# Side-chain substitutions in a minibinder for stage V sporulation protein S

The chemical problem at this site on stage V sporulation protein S, from Clostridia, was how to cover a mixed surface. Small and nonpolar residues on a helix and the neighbouring strands lay among lysines and arginines, and a binder had to accommodate both kinds.

Target sequence, possibly one domain of the protein: MEVLKVSSKTDVRRLGRALYHALKENGGEAVLQAMGAGAISQAVKGVAVARGLAAPEGADLKVVPGLTRVTVDGAERKAMQLRVFWR

Starting minibinder, 78 residues: SVDFDDDEFDEVLERLSPDQVEPALQAFVNLFLEADDDDDDDDDGGGDDDDDDDTISSIVRRLFARFFQLLLELLENS

The two are predicted to dock like this:
Amino acid sequence: MEVLKVSSKTDVRRLGRALYHALKENGGEAVLQAMGAGAISQAVKGVAVARGLAAPEGADLKVVPGLTRVTVDGAERKAMQLRVFWR
Amino acid sequence: SVDFDDDEFDEVLERLSPDQVEPALQAFVNLFLEADDDDDDDDDGGGDDDDDDDTISSIVRRLFARFFQLLLELLENS
Repeated sequence: MEVLKVSSKTDVRRLGRALYHALKENGGEAVLQAMGAGAISQAVKGVAVARGLAAPEGADLKVVPGLTRVTVDGAERKAMQLRVFWR
Repeated sequence: SVDFDDDEFDEVLERLSPDQVEPALQAFVNLFLEADDDDDDDDDGGGDDDDDDDTISSIVRRLFARFFQLLLELLENS
């Protein structure tokens, strides 16, 4: 399972394509990880782009959000993880 | 980008329990997917006429603002 790290500066279209390809290469499952409101906004937009890429193939994406703690530069922060499933 | 501070959002998330946050996150994601996916209501019968140039960004902004407001209410409702 691949974890895609998202930031508030992430290009939404590039993220959507990366998510789409990760789903195809990882058996229909991928995770977006976003820390902070800006990153979460970009992650949700990226899912929308990936849905647009998947729709012509007759697929739909299911998203299951959760929280996790990660260490960034020696500090612990909460991160949102969006688990995305093909179908 | 969103209008509120990342530090403020992180502080609210830190104070809430996972049991409070995860259902709100699920509801937010569900609302976003439904709003992005549908408009099946058809009740207008008339099309709107304008192009939707930034519909995704507008939807995400409004839903995220409501999501954050819900988190603040959960925190106050302690």

None of these binders was made or assayed, so every structure and outcome is a prediction. A script chose the substitutions, applying each trial to the best design so far, here called the working design. Substituted residues always belong to the binder.

## Trial 1: Asp6 to Asn

With Asp6 to Asn applied, predicted binding was reduced. In the binder's first helix, Asp6 had touched target Gly36 and hydrogen-bonded to the backbone of Ala37 and Gly38. The variant had no reliable placement. Backbone NH groups at the start of a helix suit a carboxylate, so the neutral amide may have been a poorer partner. Asp6 stayed.

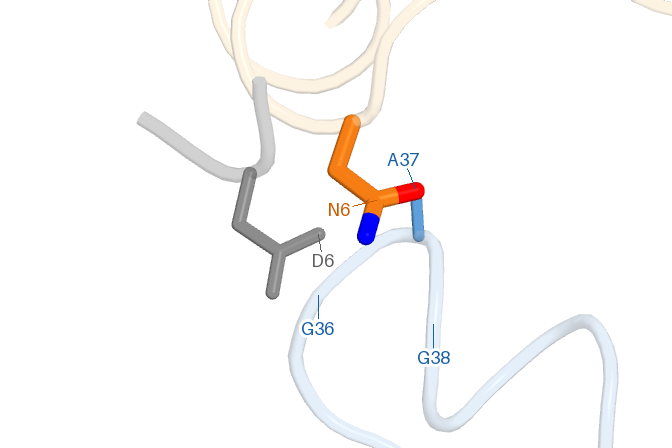
Asp6 to Asn by target Gly36, Ala37 and Gly38, with the old side chain gray, the new one orange and target residues blue. Dashes in these pictures mark polar contacts in a single prediction; some don't hold up in repeat predictions, and the text doesn't count them.

## Trial 2: Pro18 to Asp

All told, the Pro18 to Asp variant was predicted to bind far more strongly. At the start of the binder's second helix, proline had made no consistent target contact. Aspartate formed salt bridges with target Arg69 and Lys78 and lay against Leu67, which binder Glu22 now also reached. Pairing an acid with those basic side chains probably explained the gain. Asp18 entered the working design.

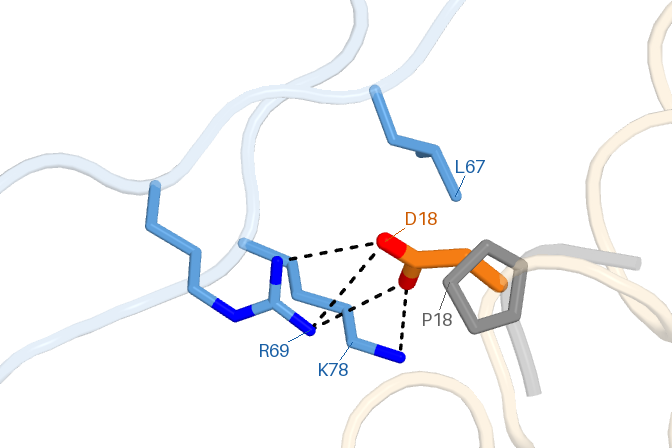
Pro18 to Asp with target Leu67, Arg69 and Lys78.

## Trial 3: Asp18 to Tyr and Phe32 to Arg

For Asp18 to Tyr with Phe32 to Arg, predicted binding deteriorated sharply, and the complex could not be modelled with confidence. Tyrosine removed the charge that had paired with target Arg69 and Lys78. Further along the second helix, arginine put a charge where Phe32 had covered target Val44 and Ala48. Either could have been responsible, and neither was kept.

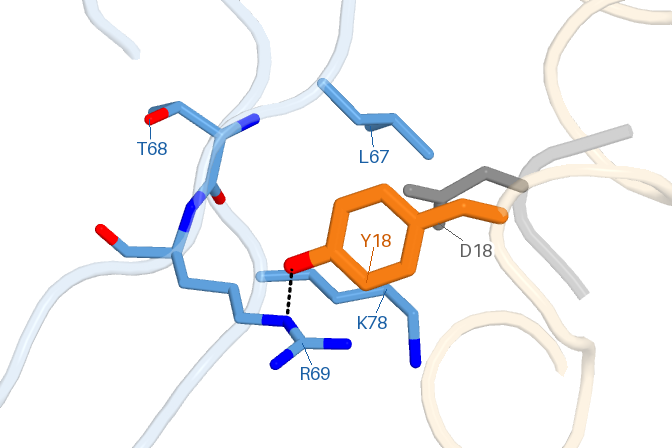
Asp18 to Tyr with target Leu67, Thr68, Arg69 and Lys78.

## Trial 4: Leu25 to Phe and Phe64 to Leu

Carrying Leu25 to Phe and Phe64 to Leu, the modelled complex appeared more stable than that of the working design. In the second helix, Phe25 kept target Pro65 and Met80 and exchanged Gly66 for Leu82. In the third, Leu64 kept target Ile40 and exchanged Ala37 for Ser41. Binder Phe28 gained target Ile40, while binder Val29 shifted from Val63 to Leu82.

Redistributing bulk may have improved the nonpolar fit, although the credit could not be divided. Both substitutions were carried forward.

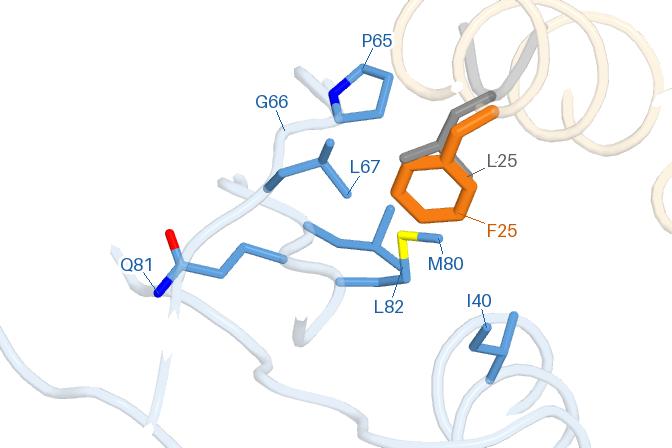
Leu25 to Phe among target Ile40, Pro65, Gly66, Leu67, Met80, Gln81 and Leu82.

## Trial 5: Asp10 to Asn and Glu22 to Leu

Asp10 to Asn and Glu22 to Leu together rendered the binder more potent in predicted binding. In the first helix, Asn10 gave up a salt bridge with target Arg77 and only grazed Gly36. In the second, Leu22 kept target Leu67 and added Gly66. Binder Asp36 also gained target Ala48. Leucine plausibly suited that nonpolar strand better than glutamate, but neither substitution was tried alone. Both joined the working design.

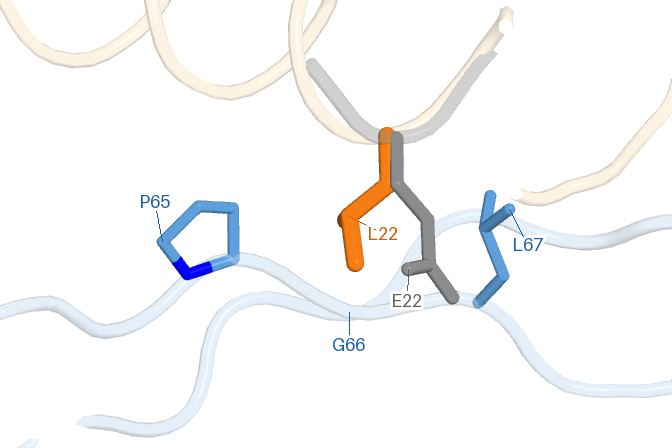
Glu22 to Leu beside target Pro65, Gly66 and Leu67.

## Trial 6: Phe9 to Val

With Phe9 to Val applied, binding was expected to be greatly reduced. From the first helix, the ring had covered target Gly36, Ala37 and Ile40, whereas the variant found no dependable binding position. Glycine and alanine offer little bulk, leaving the binder to supply it. Valine was probably too short, and it also favors helices less. Phe9 remained.

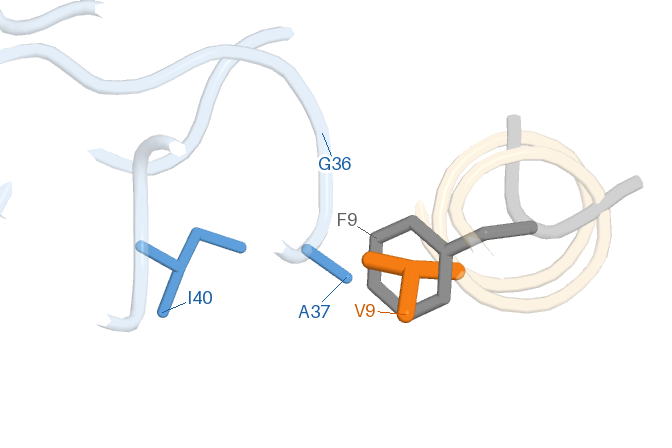
Phe9 to Val with target Gly36, Ala37 and Ile40.

## Trial 7: Ser57 to Asp

Overall, the Ser57 to Asp variant bound more strongly in the prediction. Near the start of the third helix, serine had hydrogen-bonded to target Lys45, and aspartate turned that into a salt bridge. The added electrostatic attraction apparently outweighed the loss of binder Asp6's hydrogen bond to the target Gly38 backbone. Asp57 was adopted.

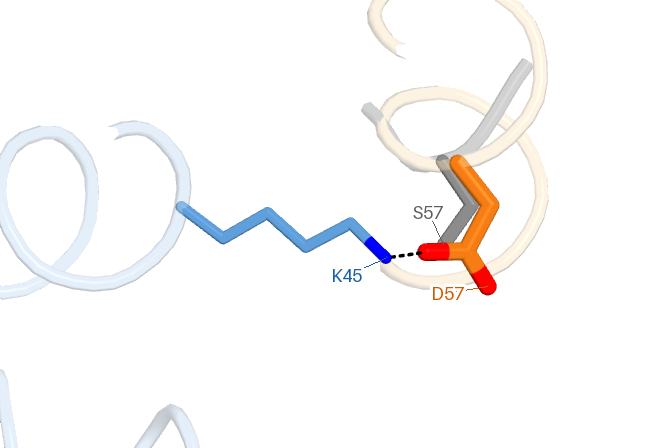
Ser57 to Asp beside target Lys45.

## Trial 8: Leu33 to Phe and Asp49 to Glu

Relative to the working design, predicted binding deteriorated with Leu33 to Phe and Asp49 to Glu. Late in the second helix, Leu33 had rested against target Arg51 and Val63, with a backbone hydrogen bond to Arg51. Phenylalanine added Val44 and Val47 but lost that bond, and binder Asp36 lost target Ala48. Position 49, in a loop, made no lasting contact as either acid, which put suspicion on Phe33. Both were dropped.

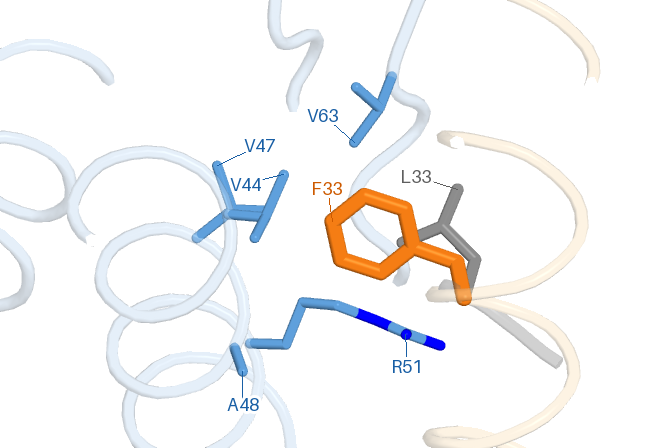
Leu33 to Phe among target Val44, Val47, Ala48, Arg51 and Val63.

## Trial 9: Leu33 to Phe

Carrying only Leu33 to Phe, the computed complex appeared less stable than that of the working design. The ring again reached target Val44 and Val47, while the hydrogen bond to Arg51 and binder Asp36's contact with Ala48 again disappeared. Phe33 was therefore enough to cause a decline, perhaps because its bulk displaced this end of the helix. Touching more residues did not mean a better fit, and Leu33 stayed.

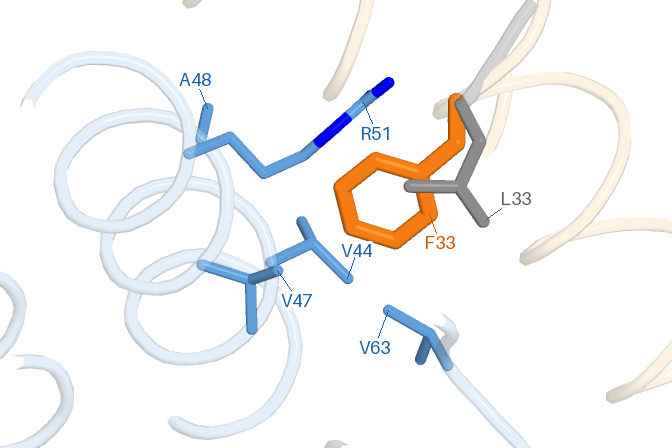
Leu33 to Phe as a single substitution, with target Val44, Val47, Ala48, Arg51 and Val63.

## Trial 10: Phe32 to Tyr and Asp57 to Glu

Phe32 to Tyr with Asp57 to Glu made the binder much less potent in predicted binding. Tyr32 still covered target Val44 and Ala48, and Glu57 still paired with Lys45. Binder Asp6 regained its hydrogen bond to target Gly38 but lost nonpolar contact with Ala37. These contacts did not explain so large a decline. Burying a hydroxyl or lengthening the acid might have been costly, and both substitutions were discarded.

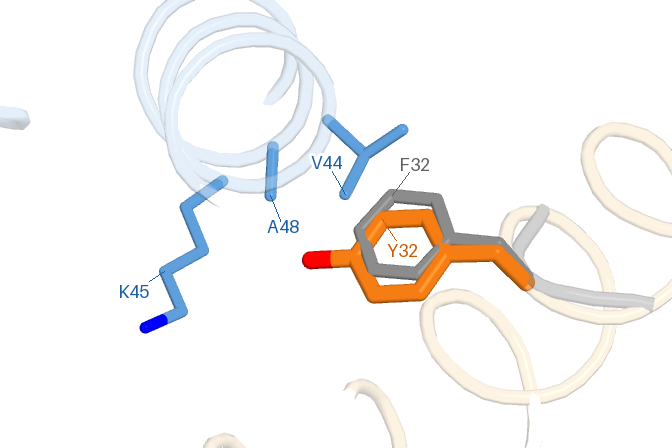
Phe32 to Tyr with target Val44, Lys45 and Ala48.

## Trial 11: Leu16 to Asp and Gln26 to Trp

With Leu16 to Asp and Gln26 to Trp applied, modelled binding was much weaker, and no trustworthy arrangement emerged. Leu16, in the loop between the first two helices, had bonded to target Lys78 through its backbone, so its side chain may have served the binder's own fold. Gln26, in the second helix, had touched target Pro65, where tryptophan might have been too bulky. The cause stayed unresolved, and neither was retained.

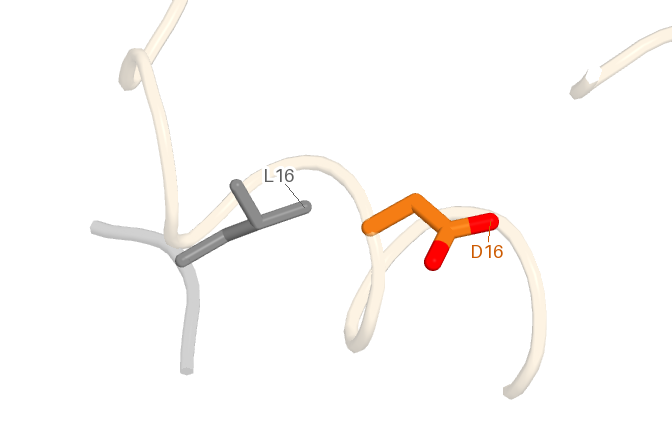
Leu16 to Asp, with the variant overlaid on the earlier design's pose and no target residue near enough to draw.

## Trial 12: Val29 to Ser and Phe32 to Glu

Taken as a whole, the variant with Val29 to Ser and Phe32 to Glu was predicted to bind far more weakly. Its position on the target was uncertain. Val29 had met target Leu82, and Phe32, a helical turn away, had covered Val44 and Ala48. Making both polar probably stripped away nonpolar packing and imposed a cost for shedding water. The working design was unchanged.

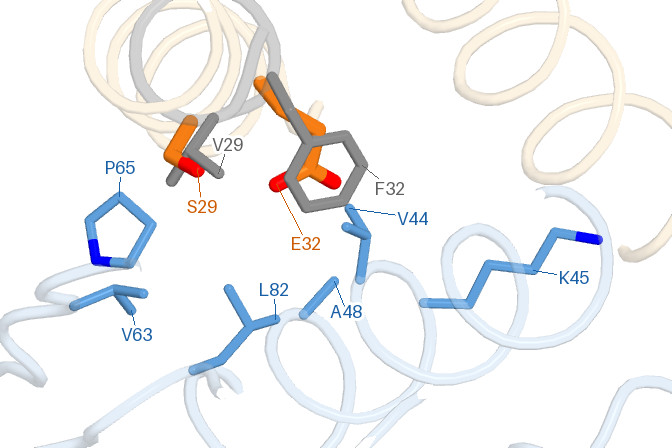
Val29 to Ser and Phe32 to Glu with target Val44, Lys45, Ala48, Val63, Pro65 and Leu82.

## Trial 13: Asn10 to Phe and Phe32 to Tyr

For Asn10 to Phe with Phe32 to Tyr, predicted binding fell steeply. Where asparagine had only brushed target Gly36, Phe10 reached Met35, Gly36 and Arg77. Tyr32 kept target Val44 and hydrogen-bonded to its backbone, but left Ala48. Binder Glu14 gained a salt bridge with target Arg69, while binder Asp6 and Phe9 lost packing against Ala37, and Leu13 against Met80.

Tyr32 had now appeared in two much poorer variants, which suggested, without isolating it, that the hydroxyl was unwelcome. Neither substitution was kept.

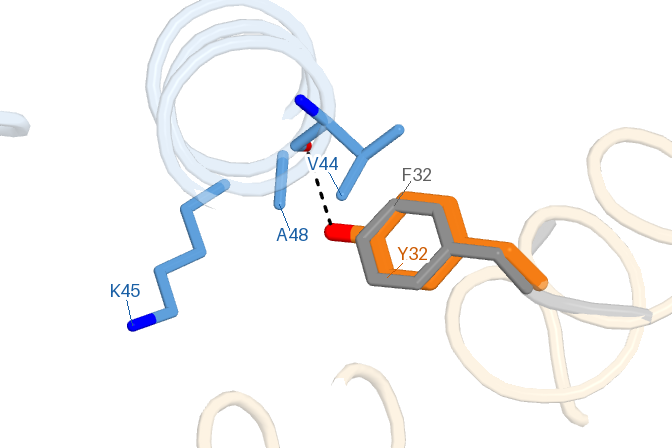
Phe32 to Tyr beside target Val44, Lys45 and Ala48.

## Trial 14: Phe9 to Leu and Phe25 to Leu

Carrying Phe9 to Leu and Phe25 to Leu, the modelled complex appeared far less stable. Leu9 kept target Gly36 but lost Ala37 and Ile40, and Leu25 exchanged target Leu82 for Leu67. Neighbours shifted too, with binder Leu13 trading packing on target Met80 for Lys78, and binder Val29 regaining Val63. As with valine, a smaller residue at position 9 seemed unable to span its patch, though Leu25 may have shared the blame. Both phenylalanines stayed.

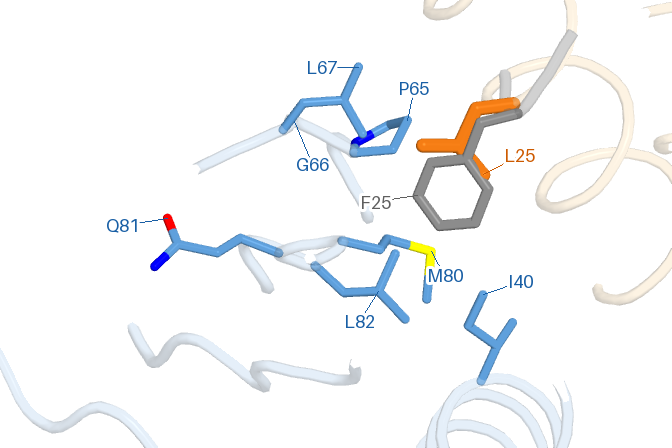
Phe25 to Leu among target Ile40, Pro65, Gly66, Leu67, Met80, Gln81 and Leu82.

## Trial 15: Asp36 to Val

Asp36 to Val left the binder about as potent in predicted binding. Near the end of the second helix, aspartate had touched target Ala48 and paired with Arg51, whereas valine only skimmed Ala48. That salt bridge seemed dispensable, possibly because binder Asp37 also paired with Arg51. The working design kept Asp36.

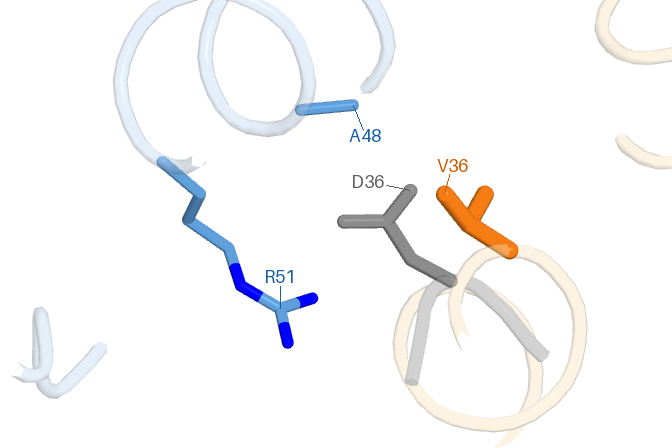
Asp36 to Val with target Ala48 and Arg51.

## Trial 16: Ile56 to Leu

With Ile56 to Leu applied, predicted binding was essentially maintained. Both isomers, early in the third helix, lay against target Lys45, and binder Asp57 gained some packing there. The lysine's flexible hydrocarbon stem probably accommodated either shape. Ile56 was retained.

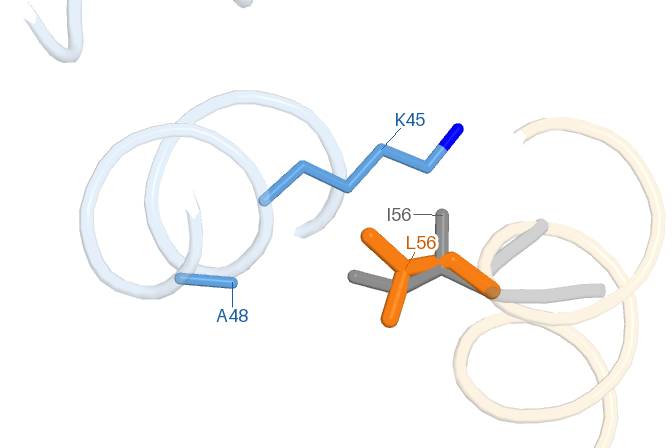
Ile56 to Leu with target Lys45 and Ala48.

## The final design

The best design came from trial 7 and carried Asp10 to Asn, Pro18 to Asp, Glu22 to Leu, Leu25 to Phe, Ser57 to Asp and Phe64 to Leu. It was predicted to bind far better than the starting design, with a confidently modelled interface.

Final sequence: SVDFDDDEFNEVLERLSDDQVLPAFQAFVNLFLEADDDDDDDDDGGGDDDDDDDTIDSIVRRLLARFFQLLLELLENS

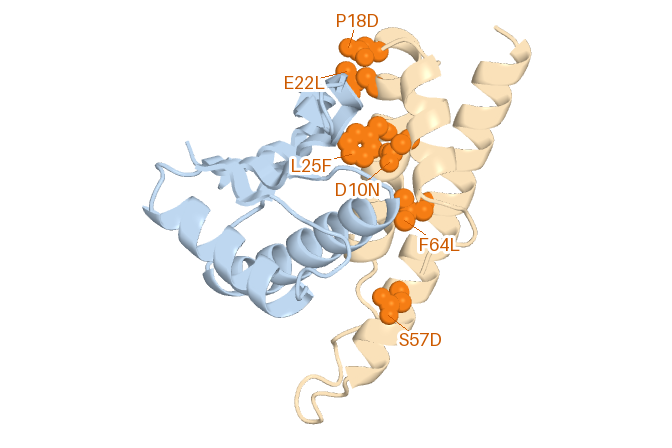
The whole final complex, with the target pale blue, the binder pale orange and side chains that differ from the start as orange spheres.

## What this target wants from a binder

The predictions favored a nonpolar centre with well-placed acids around it. The clearest gains came from binder Asp18, facing target Arg69 and Lys78, and binder Asp57, facing Lys45. Binder Asp6 was preferred to asparagine at the backbone of the target helix. Other salt bridges seemed to matter less, since those from binder positions 10 and 36 could be lost without a net predicted penalty.

In the centre, the models favored binder Phe9 over target Gly36, Ala37 and Ile40, and leucine rather than phenylalanine at binder position 33, beside Arg51. Evidence from paired substitutions also supported binder Leu22 on target Leu67, Phe25 and Val29 on Leu82, Phe32 on Val44 and Ala48, and Leu64 on Ile40. Binder position 56 accepted either isoleucine or leucine.

The predictions argued against shrinking binder Phe9, enlarging Leu33 to a ring, or removing the charge at position 6 or 18. They also discouraged a charge or hydroxyl at position 32, although every such variant carried a second substitution.